# Fitting a helical minibinder to ribosomal protein uL24

The surface this binder covers on large ribosomal subunit protein uL24, from Chromobacterium violaceum, includes a basic N-terminal segment, neighboring loops, a short helical stretch and strands bearing hydrophobic and positively charged side chains. The binder, 79 residues long, lays two helices across it.

Target sequence: MRKIRKGDEVVVITGKDKGKRGTVLRVLETKLVVEGVNVAKKHQKPNPVRGVAGGIVEKTMPIDASNVAIFNPASQKADRVGFKVLEDGRKVRVFKSSGEVIGA

Starting binder: GESEEEREDRIQLLVVYNFAGGAYENPKKLSKEELKEAIDYINDYIKDMEKFMPNLTKTPEFKDLKKMAKALEKELKRR

The two are predicted to dock like this:
């Protein structure tokens, strides 16, 4: 079970983007793509044949999943992901600080 | 064959293992506060894995993770 999933709100806890908050757009194996985090500027060459005007474009690059923490909207702070087994046997993710289900 | 849940568990272990390996290789890069936070993150995952992912507790990666966590704890105490 992954602790961080697509659609989660996360906070960057280390590195150049520390303190930034964003939505997980994509989960790769050990990496995440997080909106507004690790944005690179790439010089795109013009290509008149393909109709590409060129210029500087922004591309959101993957980061290590360990560089983020779940954002708890109730506390407005970074939190940790825990697990809970519901009475029906389902295993769900919870905010460790409150025990509330993530994504409820 | 590995199930999707088993794959997700293994990848989650790999995420934490790679993080711990980075800290373990050069703990001097971490401040005392950063080292405390790293140890707490690793130990929190170890507890969750033992409780919710017991199939992975026998793997060499999990055993190495516990060993790395203990080494980091010793480094913190030394400071």
């Amino acid at each position: 079970m992954r602790k961080i999933r697509k659609g989660d709100e996360v906070v960057v806890i280390t590195g150049k983007d520390k303190g930034k908050r964003g939505t997980v757009l994509r989960v790769l194996e050990t990496k995440l793509v997080v909106e507004g985090v690790n944005v690179a500027k790439k010089h795109q060459k013009p290509n008149p044949v393909r109709g590409v005007a060129g210029g500087i474009v922004e591309k959101t690059m993957p980061i290590d999943a360990s560089n983020v923490a779940i954002f708890n909207p109730a506390s407005q702070k970074a939190d940790r992901v825990g697990f809970k087994v519901l009475e029906d046997g389902r295993k769900v993710r919870v905010f460790k600080s409150s025990g509330e289900v993530i994504g409820a | 064959g590995e199930s999707e849940e088993e794959r997700e568990d293994r990848i989650q272990l790999l995420v934490v293992y790679n993080f711990a390996g980075g800290a373990y290789e050069n703990p001097k890069k971490l401040s005392k506060e950063e080292l405390k936070e790293a140890i707490d993150y690793i130990n929190d995952y170890i507890k969750d894995m033992e409780k919710f992912m017991p199939n992975l507790t026998k793997t060499p990666e999990f055993k190495d993770l516990k060993k790395m966590a203990k080494a980091l704890e010793k480094e913190l105490k030394r400071r």

None of these binders has been made or assayed, so all structures and binding effects are predictions. Each variant mutates the baseline, the best design so far, and is compared with it.

## 1. Y45L and D48E

Both mutations lie in binder helix 2. Tyr45 grazes target Lys3, while Asp48 forms salt bridges with target Lys3 and Lys96 and rests against Phe83. The pair is predicted to destabilize the complex greatly, and the baseline stays. No reliable binding pose emerges. Glutamate's extra length may misplace the charge, but the loss of the tyrosine could also contribute.

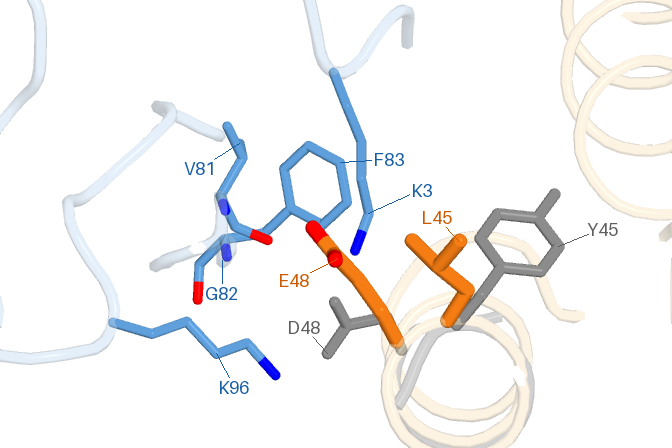
Y45L and D48E laid onto the earlier pose near target Lys3, Phe83 and Lys96, with old side chains gray, new ones orange and target residues blue. Only one of the repeated predictions is pictured each time, with dashes for its possible hydrogen bonds; a bond that most other predictions lack is treated as absent in the text.

## 2. D48N

Here only Asp48, the partner of target Lys3 and Lys96, changes. Computed binding goes down sharply, so aspartate stays. The variant cannot be placed with confidence. Since asparagine has nearly the same shape but no charge, the salt bridges probably matter.

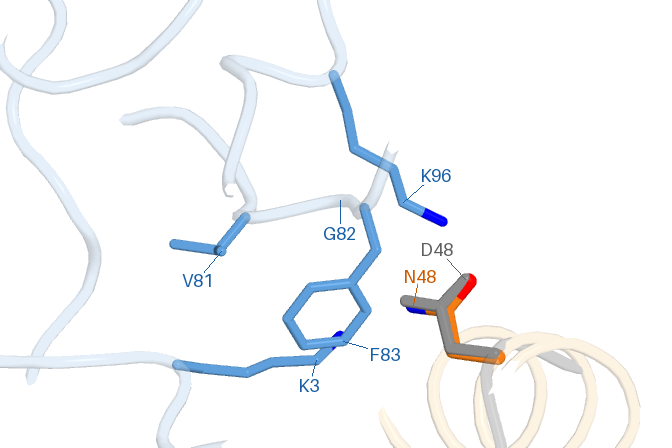
D48N laid onto the earlier pose, with target Lys3, Phe83 and Lys96.

## 3. V15I

Val15, in binder helix 1, sits against target Thr30, Ala65 and Ser66. The variant is superior by the score and becomes the baseline. Ile15 touches Thr30 and Ala65, though not Ser66 in this model. Its additional carbon plausibly fills the space between these small residues better.

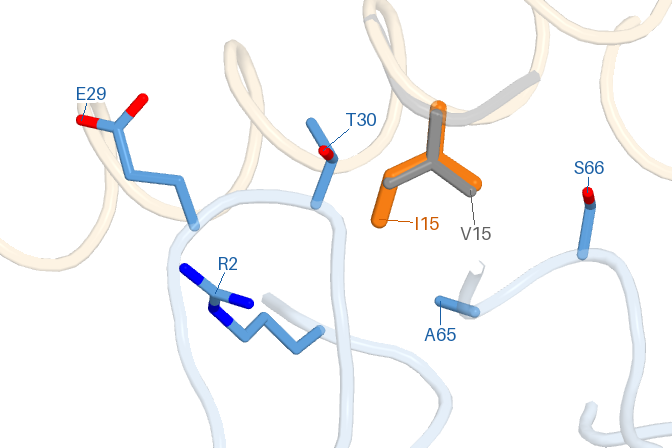
V15I with target Thr30, Ala65 and Ser66.

## 4. L14F

The binder's neighboring Leu14 leans on target Thr30. Phenylalanine here is predicted to destabilize the complex severely and is dropped. With no dependable pose to inspect, we can only suspect that the rigid ring is too bulky.

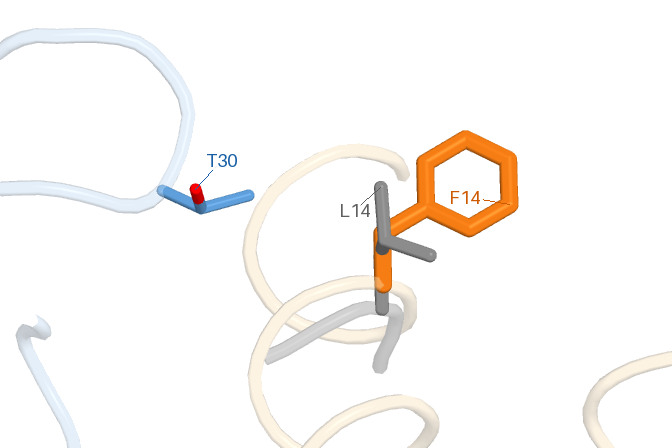
L14F beside target Thr30.

## 5. D48H

Histidine replaces the aspartate that bridges target Lys3 and Lys96. The result is far inferior by the score, leaving the baseline unchanged. Again the pose is uncertain. A mostly neutral ring is presumably a poor substitute for a compact anion between lysines.

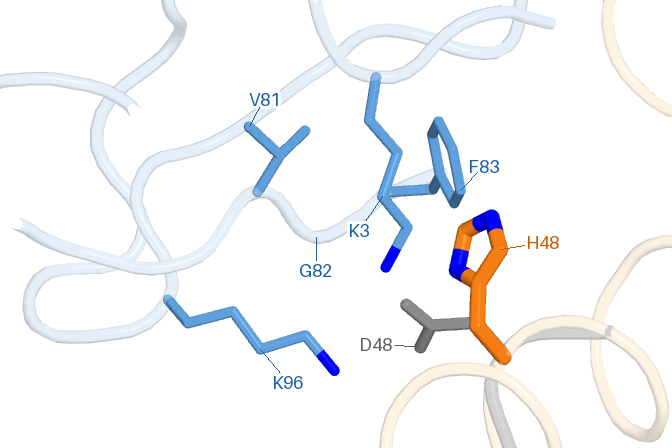
D48H laid onto the earlier pose near target Lys3, Phe83 and Lys96.

## 6. R7N and F52Y

Arg7, in helix 1, has no lasting target contact in this baseline. Phe52, in helix 2, lies against target Phe83, Val85 and Lys91, and its backbone hydrogen-bonds to Lys91. Computed binding goes down, and neither mutation is kept. Asn7 makes no stable contact, while Tyr52 retains the old ones and adds a hydrogen bond to the Phe83 backbone. These contacts do not explain the decline.

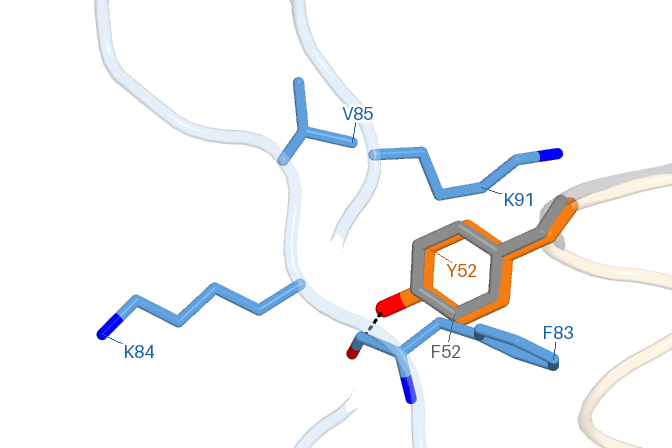
F52Y with target Phe83, Lys84, Val85 and Lys91.

## 7. Y45E and K47E

In binder helix 2, Tyr45 only brushes target Lys3, and Lys47 has no persistent partner on the target. Together the mutations are predicted to stabilize the complex, and both join the baseline.

Glu45 lies against Lys3 and forms a salt bridge with it. Binder Asp48 also settles against that lysine, while binder Asp44 loses its bridge to it. Glu47 remains unengaged. The new bridge may help, as may the more negative charge near a basic surface, but the two contributions cannot be separated.

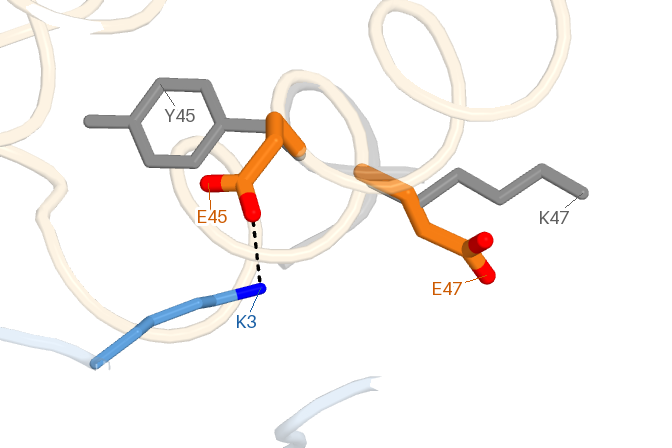
Y45E and K47E with target Lys3.

## 8. E8Q and D40G

Glu8, in helix 1, contacts target Met1 and Arg2 and forms a salt bridge with Arg5. Asp40, in helix 2, hydrogen-bonds through its backbone to target Arg80. This variant is inferior by the score and is set aside. Gln8 still touches Met1 and Arg2 but trades the bridge for a hydrogen bond to Arg2, and Gly40 preserves the backbone bond. Lost negative charge or a helix loosened by glycine could be responsible.

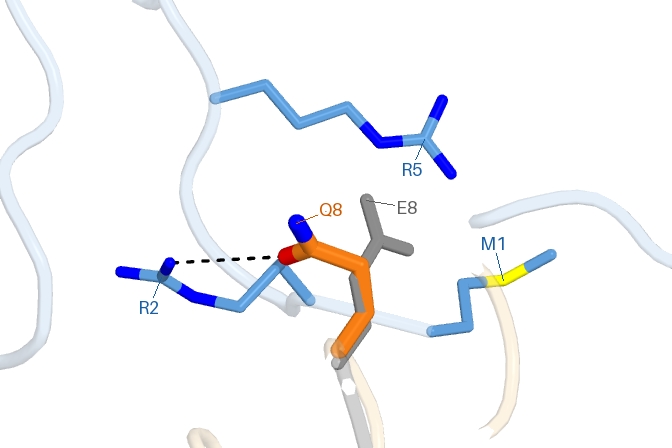
E8Q with target Met1, Arg2 and Arg5.

## 9. D40G and D48M

Binder Asp40 offers its backbone to target Arg80, and Asp48 engages target Lys3, Phe83 and Lys96. Computed binding goes down steeply, so both aspartates remain. No trustworthy pose is found. Methionine cannot form salt bridges, which fits the earlier results at position 48, although the glycine may add to the loss.

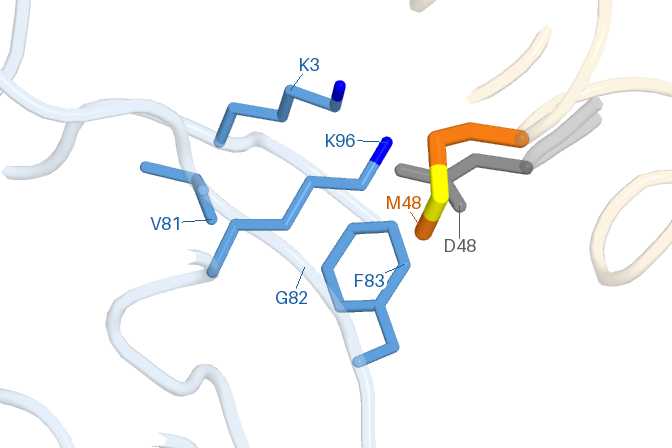
D48M with target Lys3, Phe83 and Lys96.

## 10. I11E

Ile11, in binder helix 1, rests on target Glu29. Glutamate is predicted to stabilize the complex and is carried forward.

Glu11 forms a salt bridge with target Arg2 and still touches Glu29, despite their like charges. Binder Arg10 gains a bridge to Glu29, while binder Leu14 eases away from target Thr30. The benefit may come from a flexible, unbranched side chain that reaches Arg2, and need not depend on charge.

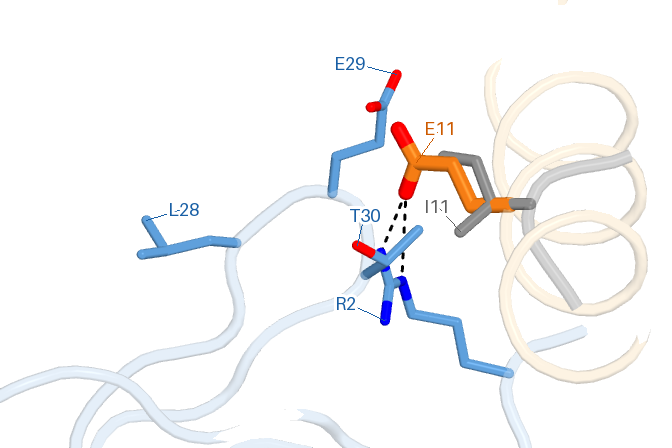
I11E among target Arg2, Leu28, Glu29 and Thr30.

## 11. L14N and F52V

Binder Leu14 now just skims target Glu29 and Thr30, whereas Phe52 spreads over target Phe83, Lys84, Val85 and Lys91. By the score the variant is inferior, and the baseline holds.

Asn14 stays marginal. Val52 keeps Phe83 and Lys91 but no longer reaches Lys84 or Val85. Binder Lys51 gains a hydrogen bond to the Phe83 backbone, and binder Glu11 is no longer close to Glu29's charge. Reduced hydrophobic coverage is a plausible cost, though neither mutation is isolated.

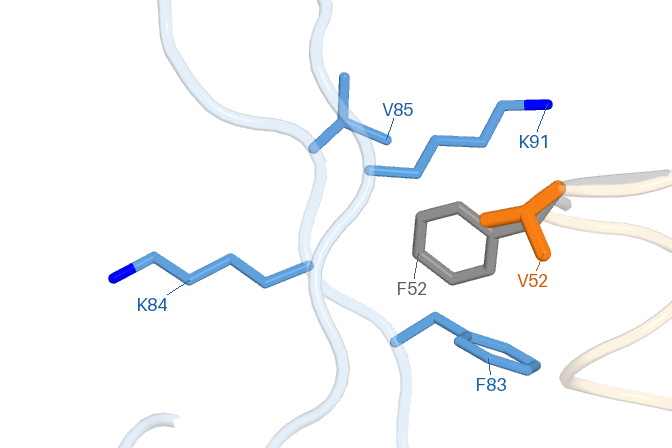
F52V with target Phe83, Lys84, Val85 and Lys91.

## 12. D48E and F52M

Binder Asp48 bridges target Lys3 and Lys96, and Phe52, a helical turn away, covers the target's strand residues. A large destabilization of the complex is predicted, and both mutations are discarded.

Glu48 keeps Lys96 and Phe83 and hydrogen-bonds to the Phe83 backbone, but loses Lys3. Met52 touches Phe83, Val85 and Lys91, giving up Lys84 and the backbone bond to Lys91. The right charge at the wrong length may be insufficient at 48, although methionine could share the blame.

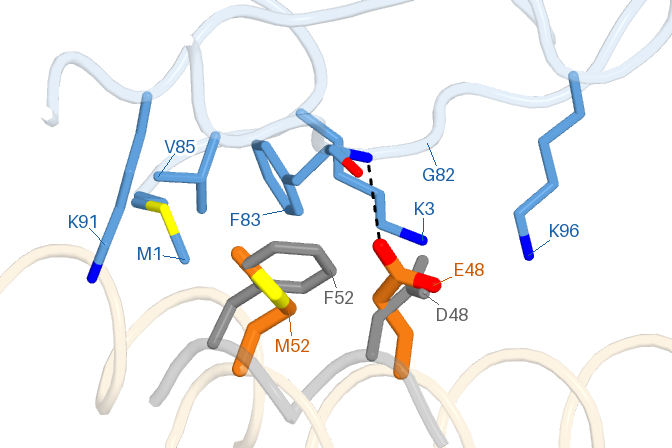
D48E and F52M with target Lys3, Phe83, Val85, Lys91 and Lys96.

## 13. E8F

Binder Glu8 lies along target Met1 and Arg2 and pairs with Arg5. With phenylalanine, computed binding goes down a long way, so glutamate stays. The ring still meets Met1 and Arg2, but the salt bridge disappears, and binder Phe52 loses its packing against target Lys91. As with the glutamine variant, this suggests that the basic N-terminus prefers an acid here.

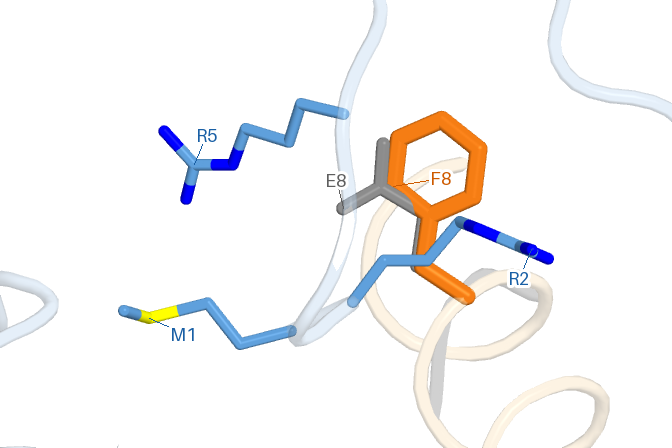
E8F with target Met1, Arg2 and Arg5.

## 14. R10Y and L14I

In binder helix 1, Arg10 forms a salt bridge with target Glu29, and Leu14 lightly contacts Glu29 and Thr30. The mutations are predicted to destabilize the complex and are not adopted. Ile14 nestles against Thr30, but Tyr10 finds no regular partner. The lost bridge may outweigh the added packing, or isoleucine may itself fit poorly.

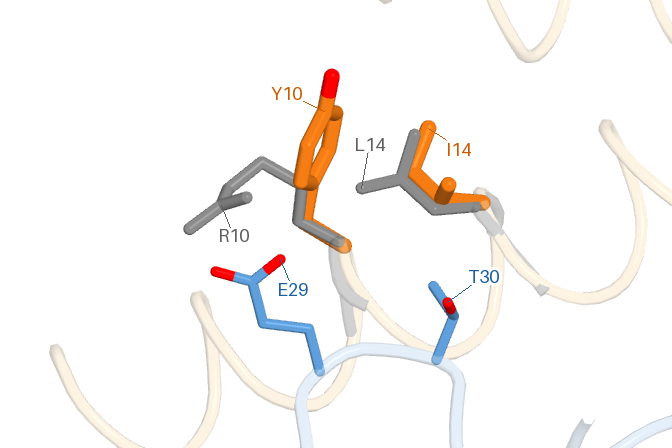
R10Y and L14I with target Glu29 and Thr30.

## 15. E11M

Binder Glu11 pairs with target Arg2 while sitting near the like-charged Glu29. Computed binding is essentially unchanged, and the baseline keeps glutamate. Met11 lies against both residues, and binder Arg7 takes over from Arg10 in bridging to Glu29. Packing and relief from repulsion apparently offset the lost salt bridge to Arg2.

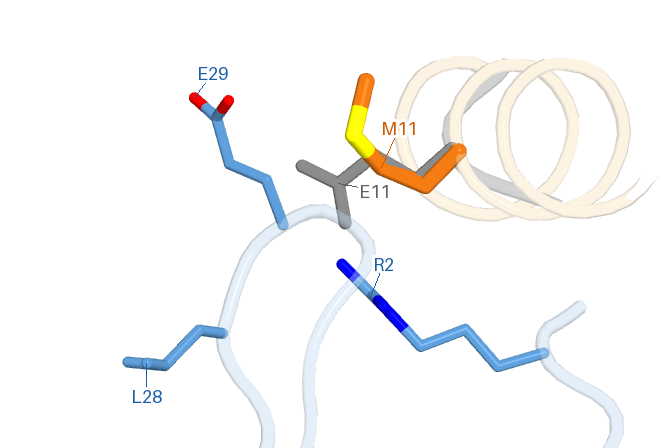
E11M with target Arg2, Leu28 and Glu29.

## 16. I15S

In this baseline, binder Ile15 contacts target Thr30, Ala65 and Ser66. Serine proves far inferior by the score and is rejected. It reaches only Thr30, and binder Arg10 loses its bridge to target Glu29. A small polar side chain probably leaves this spot underfilled, consistent with isoleucine's advantage over valine.

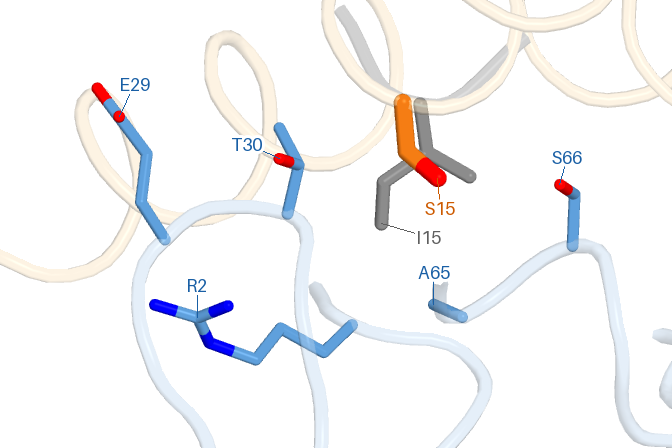
I15S with target Thr30, Ala65 and Ser66.

## 17. E11A and Y41F

Binder Glu11 engages target Arg2 and Glu29, while Tyr41, in helix 2, makes glancing contact with target Ser66 and Arg80. Computed binding goes down, so the baseline stands. Ala11 touches only Glu29, and Phe41 brushes only Arg80. Unlike glutamate or methionine, alanine seems too short to reach Arg2, but removing the tyrosine hydroxyl may also count.

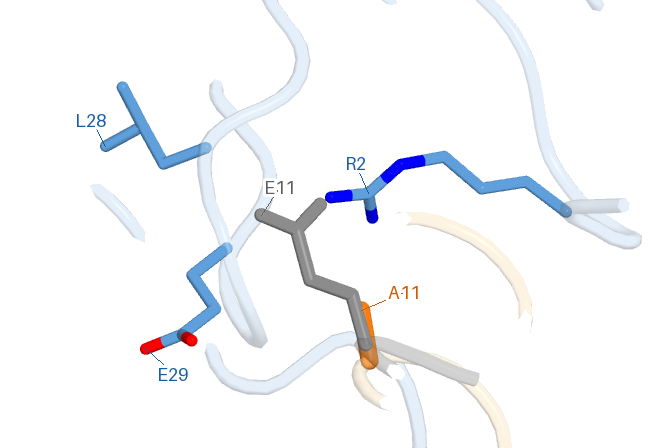
E11A with target Arg2, Leu28 and Glu29.

## What this target wants from a binder

The best design is variant 10, which carries I11E, V15I, Y45E and K47E. It is far superior to the start by the score, and its interface is predicted with confidence.

Final binder: GESEEEREDREQLLIVYNFAGGAYENPKKLSKEELKEAIDYINDEIEDMEKFMPNLTKTPEFKDLKKMAKALEKELKRR

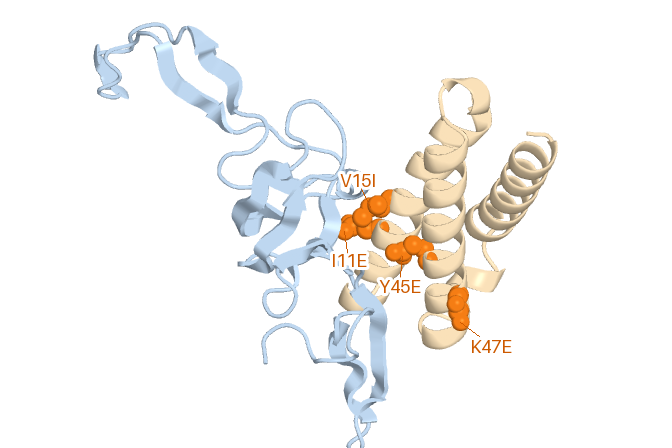
The final complex, with the target pale blue, the binder pale orange and the side chains that differ from the start as orange spheres.

The predictions favor acidic side chains facing the target's basic residues. Binder position 48 wants aspartate between target Lys3 and Lys96, as every variant replacing it does much worse. Glutamate suits position 8, near target Arg5. Glu45, which joins Asp48 at Lys3, is favored together with Glu47.

They also favor well-fitted hydrophobic groups: isoleucine at binder position 15, against target Thr30, Ala65 and Ser66, and phenylalanine at 52, over target Phe83 and Val85, although 52 is only varied alongside other mutations. Position 11 accepts glutamate or methionine, both long enough to reach target Arg2, and binder Arg10 supplies a partner for target Glu29.

The changes to avoid, on these predictions, are neutralizing or lengthening Asp48, placing phenylalanine at 8 or 14, and shrinking position 15 to a small polar residue.